Engineer: How does an antibody grip a surface where acidic and basic side chains lie among exposed hydrophobic ones? That is the problem on this DUF1450 domain-containing protein from Thermococcus.

The target is: MGKNGCNVFPTAKVCKFCAGERLDDVVSILKRKGYEVSVEGCLGLCAKYDCGNINVIAGKVEISVRNMEELETAVGGGV

The starting antibody Fv is: VH: QVQLVQSGAEVKKPGASVKVSCKAFGYTITYHYIHWVRQAPGQGLEWVGWISGYSGFPNYAQKFQGRVTMTRDTSISTAYMELSRLRSDDTAVYYCARRQPGVTGFAIWGQGTMVTVSS VL: DIQMTQSPSSVSASVGDRVTIACRASESVGNILNWYQQRPGKAPQLLIYAASKLHSGVPSRFSGSGSGTDFTLTINSLQPEDFATYYCQQIFGQTYTFGGGTKLEIK

Predicted starting complex, target first:
């Protein structure tokens, strides 16, 4: 059981423009992984990565993946 | 190789419903979105909506809200679009399409399904 | 819904010409704008995505530019196989919309 009071990196920021149709599912995945999710406009990540990717900041870590399966793998467990 | 194959042409009377299928080959639809786009004879492309292979939740263009139902069956990698209360201006080719990973546009299209609505 | 307006609705041009097609969005779509080619009797094919990125296998004579509300598709050195209708599409919003199309005909 993950203990909420011990989590120091609870927020993931999602680029809604990059996520596109995937946005609600991306948010759901991140919530299941234990993040508080903030849906954002431009994060500046598609200038660095690809705008066709799912681009998120999970805690302090930039994650850019091509699909939701890769997202589930790249975002570690956390609750 | 990723491929989308659609069901065959349909002829319907006004007031009926039609259900078009779109079967995916070369991948499972679980992590992907199937979009539906129609094109009336001699006219442009019109987005109808999408369905998430992951959640099964759809998103419809406002024009079709209340008349369209999109579903999917992940066990056979197939998406469906059902349009009810058909009228003559629903006559069109109906395409399914999807994005490729990392691409914002619809890189993969089905062959299209002609739906003709006539009295 | 975000409205997409293409111009011109049709254009006649010769092999070797440079053709430019415009697409205007009713509100900003950033760079989340795609271009498609549709030959008669065929499904559309993706040409350009994210306003300027050339899709795999598309000839380099095709290019896209623009951001925000104003976008262009350019065909340098028109070829006979480029006879088609061209559509822009935004996927920035919650609902997606296509432009009305531009039919390209050979003189």
């Amino acid at each position: 059981m993950g203990k909420n009071g011990c989590n120091v990196f609870p927020t993931a920021k999602v680029c809604k423009f990059c996520a596109g149709e995937r946005l609600d599912d991306v948010v759901s995945i991140l919530k299941r992984k234990g993040y508080e999710v903030s849906v954002e406009g431009c994060l500046g990540l598609c200038a660095k990565y690809d705008c066709g990717n799912i681009n998120v900041i999970a805690g302090k870590v930039e994650i850019s993946v091509r699909n939701m399966e890769e997202l589930e793998t790249a975002v570690g467990g956390g609750v | 190789q990723v491929q989308l194959v659609q069901s065959g042409a349909e002829v319907k009377k006004p007031g009926a419903s039609v259900k078009v299928s779109c079967k995916a080959f070369g991948y499972t639809i679980t992590y992907h979105y199937i979009h539906w786009v129609r094109q009336a004879p001699g006219q442009g492309l019109e987005w109808v909506g999408w369905i998430s292979g992951y959640s099964g939740f759809p998103n419809y263009a406002q024009k079709f809200q209340g008349r369209v139902t999109m579903t999917r069956d992940t066990s056979i990698s197939t998406a469906y679009m059902e349009l009810s209360r058909l009228r003559s201006d629903d006559t069109a080719v109906y395409y399914c399409a999807r994005r490729q990973p990392g691409v914002t546009g619809f890189a993969i299209w089905g062959q299209g399904t002609m739906v003709t609505v006539s009295s | 819904d975000i409205q997409m307006t293409q111009s011109p609705s049709s254009v006649s041009a010769s092999v070797g010409d440079r053709v430019t097609i415009a697409c205007r969005a009713s509100e900003s779509v950033g760079n989340i704008l795609n271009w498609y080619q549709q030959r008669p009797g065929k499904a559309p094919q993706l040409l350009i995505y994210a306003a300027s990125k050339l899709h795999s296998g598309v000839p380099s004579r095709f290019s896209g530019s623009g951001s925000g509300t104003d976008f262009t598709l350019t065909i340098n050195s028109l070829q006979p196989e480029d006879f088609a209708t061209y559509y822009c599409q935004q996927i920035f919003g919650q609902t997606y919309t296509f432009g009305g199309g531009t039919k390209l005909e050979i003189k």

Analyst: It has to satisfy polar groups while covering the greasy patches. All structures and binding effects here are computed, not measured. Numbering is sequential along each chain.

Engineer: What happens with heavy Pro101 to Ala and heavy Thr104 to Trp, both in CDR-H3?

Analyst: The pair is predicted to weaken binding, so the start remains the current lead. Originally, heavy Pro101 rests against target Arg66, and heavy Thr104 grazes target Cys51 and Gly52. The mutant cannot be placed reliably, so crowding by tryptophan is only a guess.

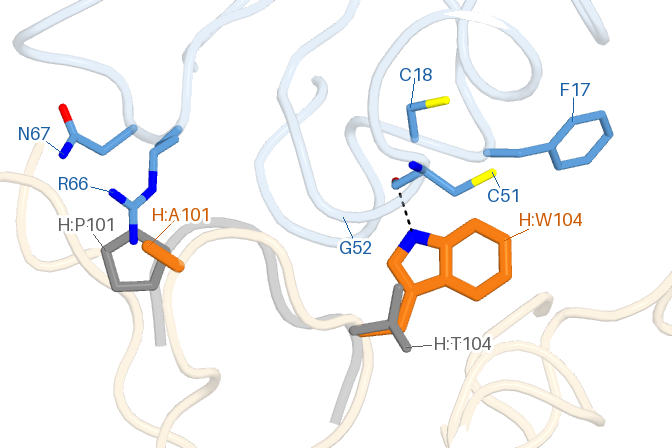
Heavy Pro101 to Ala and Thr104 to Trp near target Cys51, Gly52 and Arg66, with old side chains gray, new ones orange and target residues blue. Throughout, dashed lines are the polar contacts of just the one model drawn; a bond that most other predictions lack is treated as absent in the text.

Engineer: And light Lys53 to Arg, in CDR-L2?

Analyst: Predicted binding is about the same, and lysine stays. Both form a salt bridge with target Asp50, suggesting that either positive group serves.

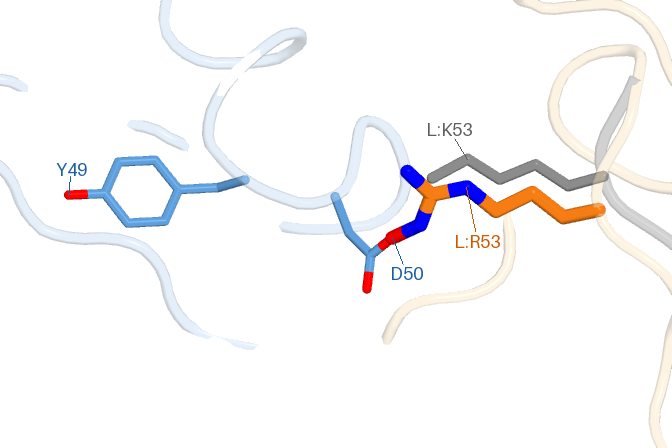
Light Lys53 to Arg beside target Tyr49 and Asp50.

Engineer: What about heavy Pro101 to Asp?

Analyst: This is predicted to strengthen binding greatly, and the design becomes the current lead. Aspartate keeps the contact with target Arg66 and adds packing and a hydrogen bond with target Asn67. Its negative charge may also suit the nearby arginine, although no salt bridge appears.

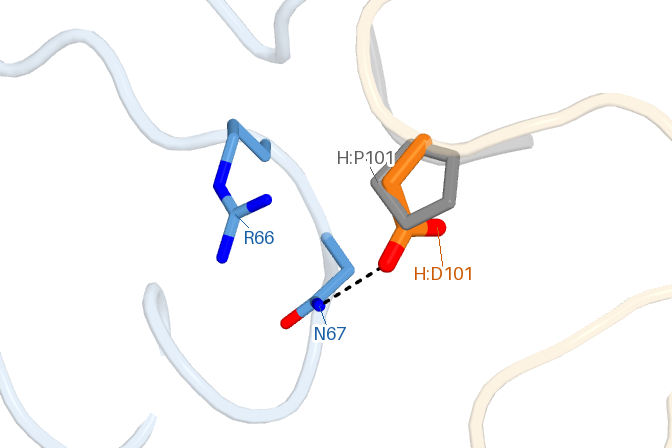
Heavy Pro101 to Asp beside target Arg66 and Asn67.

Engineer: Suppose heavy Tyr54 to His, in CDR-H2, comes with light Phe92 to Leu, in CDR-L3.

Analyst: That design is predicted to bind worse and is set aside. Histidine still touches target Asp25 and Met68, but loses tyrosine's contact with target Ile29 and its hydrogen bonds to target Arg32 and Glu72. Heavy Ser55 also loses its bond to target Asp25. Leucine keeps the contact with target Phe17, so the shorter reach of histidine seems the likelier cause, though neither mutation is isolated.

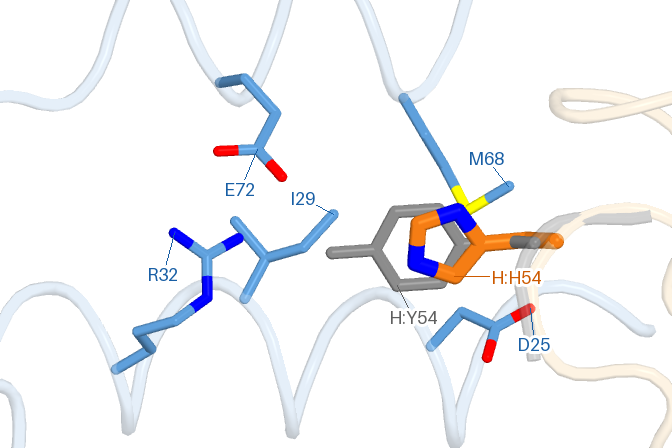
Heavy Tyr54 to His among target Asp25, Ile29, Arg32, Met68 and Glu72.

Engineer: How does heavy Asp101 to Glu fare?

Analyst: It is predicted to destabilize the complex severely, so aspartate stays. Glutamate still bonds to target Asn67 but leaves target Arg66, and heavy Thr104 loses its packing against target Cys51. With the charge unchanged, the extra methylene probably spoils the loop's fit.

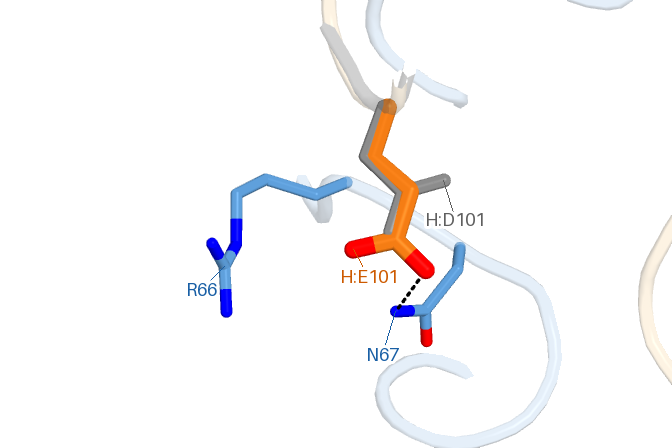
Heavy Asp101 to Glu beside target Arg66 and Asn67.

Engineer: What does light Tyr96 to Ile do in CDR-L3?

Analyst: It is predicted to leave binding essentially unchanged and is not kept. Tyrosine hydrogen-bonds to the backbone and side chain of target Glu21, whereas isoleucine makes no lasting contact. The contacts do not explain why that loss is tolerated.

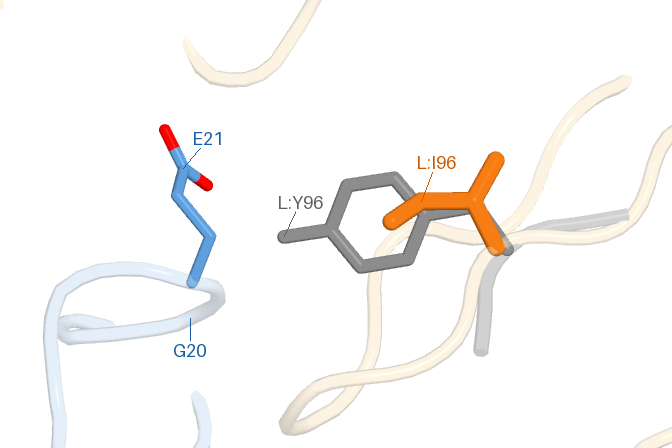
Light Tyr96 to Ile near target Gly20 and Glu21.

Engineer: And heavy His32 to Ser, in CDR-H1?

Analyst: Little change in binding is predicted, and the current lead stands. Histidine only brushes target Asn67, so there is probably little to lose. Serine has no stable contact, while neighboring heavy Tyr33 gains packing against target Asp25.

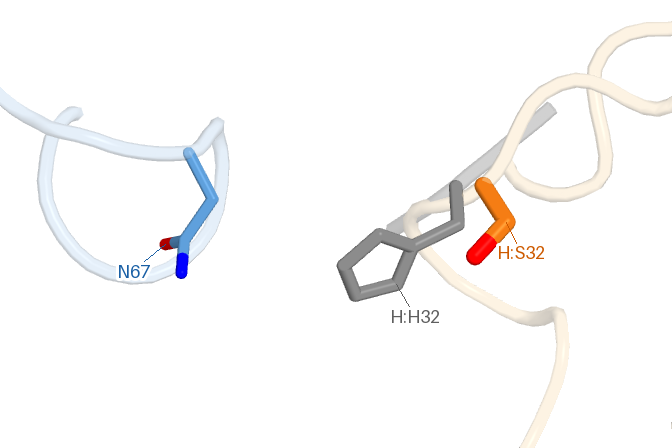
Heavy His32 to Ser near target Asn67.

Engineer: Take heavy Tyr31 to Arg with light Asn31 to Thr, in each chain's first CDR.

Analyst: Together they are predicted to impair binding, and both are dropped. Arginine trades tyrosine's packing against target Met68 and Glu69 for a salt bridge to that glutamate. Heavy Asp101 also loses packing against target Asn67, while either light residue only skims target Cys51. The charge pair may not repay the lost aromatic surface, but the two mutations cannot be separated.

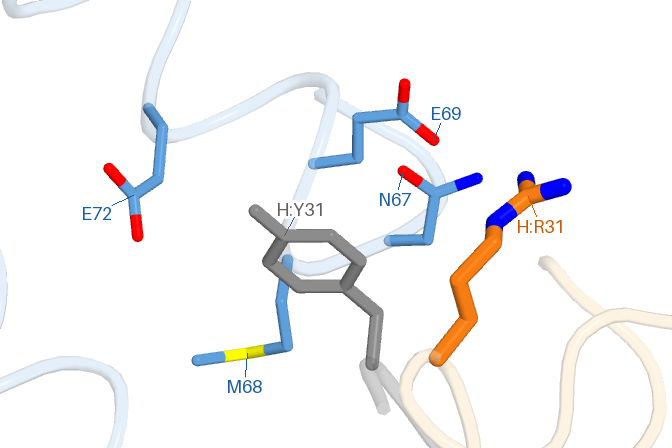
Heavy Tyr31 to Arg near target Asn67, Met68, Glu69 and Glu72.

Engineer: What about heavy His35 to Arg, in CDR-H1, with heavy Arg99 to Leu, in CDR-H3?

Analyst: This design is predicted to bind far worse and is discarded. In the current lead, heavy His35 lies against target Glu21, while heavy Arg99 forms a salt bridge with that glutamate and bonds to the backbone of target Gly52. No dependable arrangement emerges for the mutant. Apparently the new arginine cannot replace the original pair.

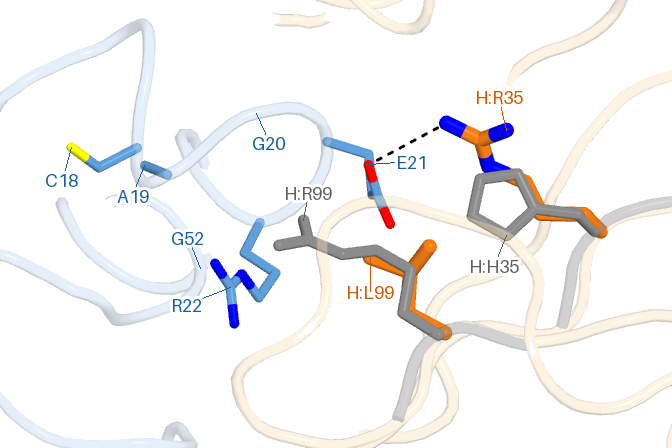
Heavy His35 to Arg and Arg99 to Leu around target Glu21, Arg22 and Gly52.

Engineer: What about heavy Phe57 to Lys, in CDR-H2, with heavy Thr104 to Ala?

Analyst: The combination is predicted to improve binding, and both enter the current lead. Heavy position 57 has no persistent target contact before or after, and alanine only grazes target Cys51, where threonine packs. Elsewhere, heavy Tyr33 and His35 gain hydrogen bonds to target Glu21 and heavy Tyr31 reaches target Glu72, although heavy Arg99 loses its bond to target Gly52. The benefit may come from the interface resettling, and neither mutation can take sole credit.

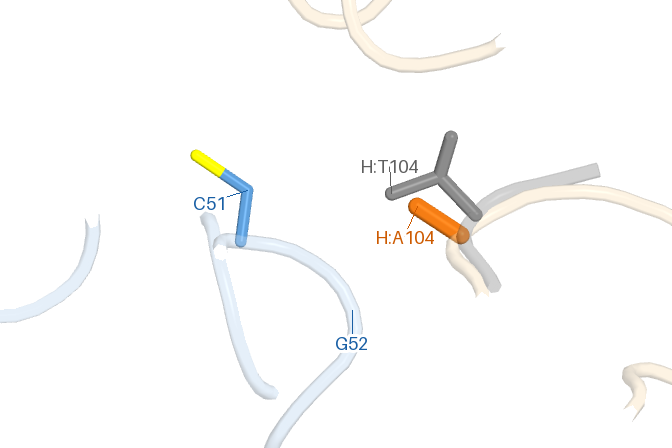
Heavy Thr104 to Ala beside target Cys51 and Gly52.

Engineer: How about heavy Ser55 to Tyr, in CDR-H2, plus heavy Val103 to Pro, in CDR-H3?

Analyst: They are predicted to weaken binding sharply, so neither is kept. Tyrosine lies against target Asp25 and Ser28 but gives up serine's hydrogen bond to that aspartate. Proline, like valine, hardly meets the target, yet light Tyr49 loses its bond to target Asp50. Added bulk or a constrained loop could be responsible, despite a new salt bridge from heavy Lys57 to target Asp24.

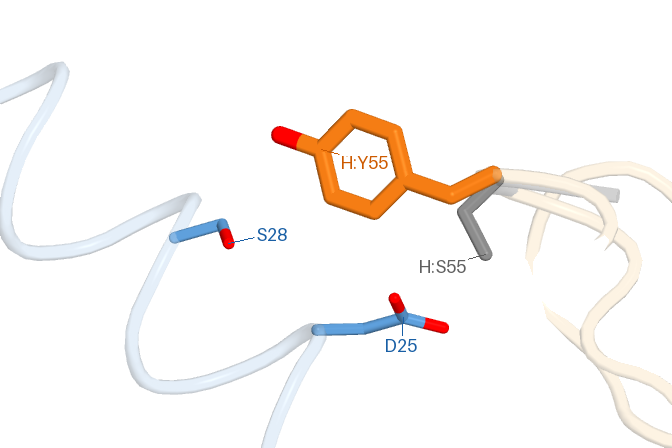
Heavy Ser55 to Tyr beside target Asp25 and Ser28.

Engineer: And heavy Tyr54 to Lys with heavy Gly102 to Ser, the latter in CDR-H3?

Analyst: These are predicted to destabilize the complex greatly, and the current lead holds. Lysine still touches target Asp25 and Ile29, but puts a positive charge near target Arg32, where tyrosine offers a hydrogen bond. Serine bonds to target Asn53 in place of glycine's backbone pairing with target Arg66. Repulsion and the lost backbone bond may both contribute.

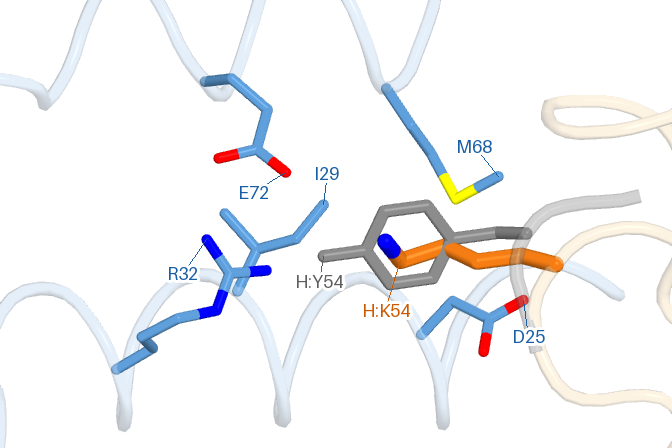
Heavy Tyr54 to Lys among target Asp25, Ile29, Arg32 and Met68.

Engineer: What follows from heavy Arg99 to Asn?

Analyst: This mutation alone is predicted to impair binding severely, so arginine stays. Arginine lies along target Glu21 and Arg22 and forms a salt bridge with the glutamate, whereas the short, neutral asparagine merely brushes target Arg22. Reach and charge pairing seem to outweigh any repulsion between the two arginines.

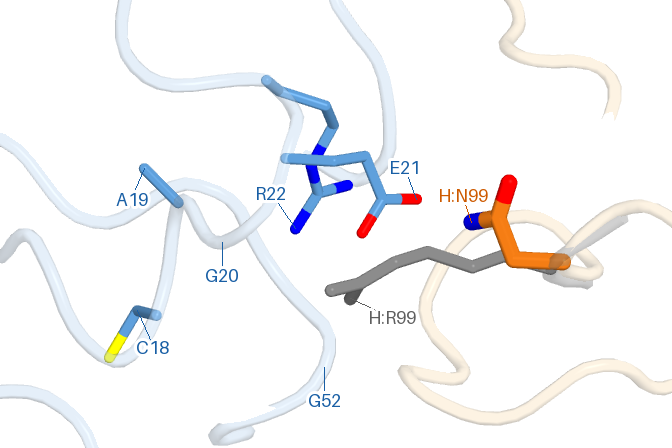
Heavy Arg99 to Asn near target Glu21, Arg22 and Gly52.

Engineer: And light Ile32 to Arg, in CDR-L1?

Analyst: It is predicted to stabilize the complex and joins the current lead. Arginine preserves isoleucine's packing against target Phe17, hydrogen-bonds to that residue's backbone and reaches target Cys51. Light Tyr49 also gains packing against target Asp50. Arginine's long stem probably stands in for the hydrophobic side chain while its tip adds a polar anchor.

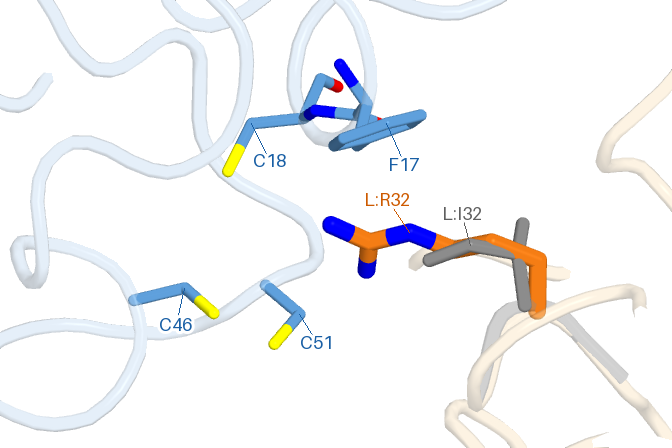
Light Ile32 to Arg among target Phe17, Cys18, Cys46 and Cys51.

Engineer: What does heavy Pro58 to Thr do in CDR-H2?

Analyst: The design is predicted to bind about equally well, and proline stays. Neither residue holds a target contact, which plausibly explains the indifference.

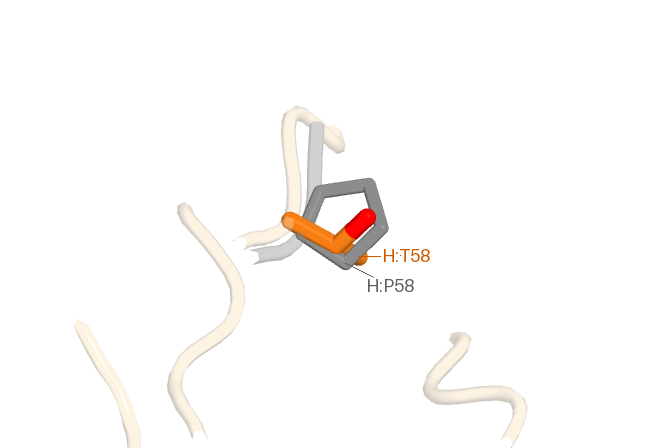
Heavy Pro58 to Thr, with no target residue close enough to draw.

Engineer: Which design ranks highest overall?

Analyst: The one carrying heavy Phe57 to Lys, Pro101 to Asp and Thr104 to Ala, plus light Ile32 to Arg. It is predicted to bind far better than the start, with a confidently modelled interface.

Its sequence is: VH: QVQLVQSGAEVKKPGASVKVSCKAFGYTITYHYIHWVRQAPGQGLEWVGWISGYSGKPNYAQKFQGRVTMTRDTSISTAYMELSRLRSDDTAVYYCARRQDGVAGFAIWGQGTMVTVSS VL: DIQMTQSPSSVSASVGDRVTIACRASESVGNRLNWYQQRPGKAPQLLIYAASKLHSGVPSRFSGSGSGTDFTLTINSLQPEDFATYYCQQIFGQTYTFGGGTKLEIK

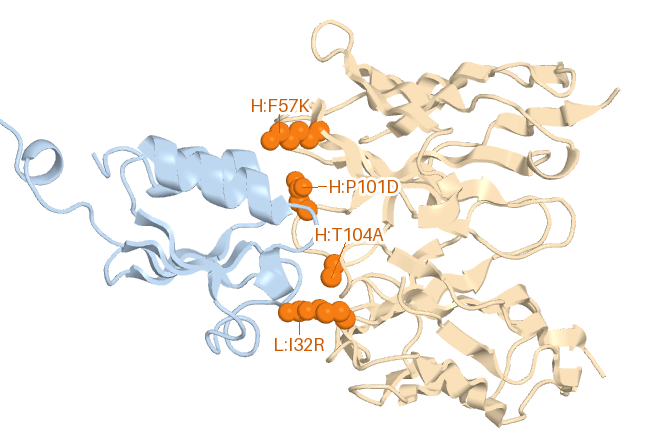
The whole final complex, with the target pale blue, the binder pale orange and side chains that differ from the start as orange spheres.

Engineer: So what does this target want from a binder?

Analyst: The predictions favor side chains matched in length as well as charge. The clearest cases are heavy Arg99 against target Glu21, the short heavy Asp101 beside target Arg66 and Asn67, and light Arg32 along target Phe17. Light position 53 accepts lysine or arginine opposite target Asp50.

Less certainly, because the evidence comes from paired mutations, they favor tyrosines at heavy 31 and 54 against the target's helices, heavy His35 by target Glu21, heavy Ser55 bonding to target Asp25, and small residues at heavy 102 and 104. They argue against lengthening heavy Asp101 or replacing heavy Arg99 with something short and neutral, and probably against bulk at heavy 55 or 104 and positive charge beside target Arg32.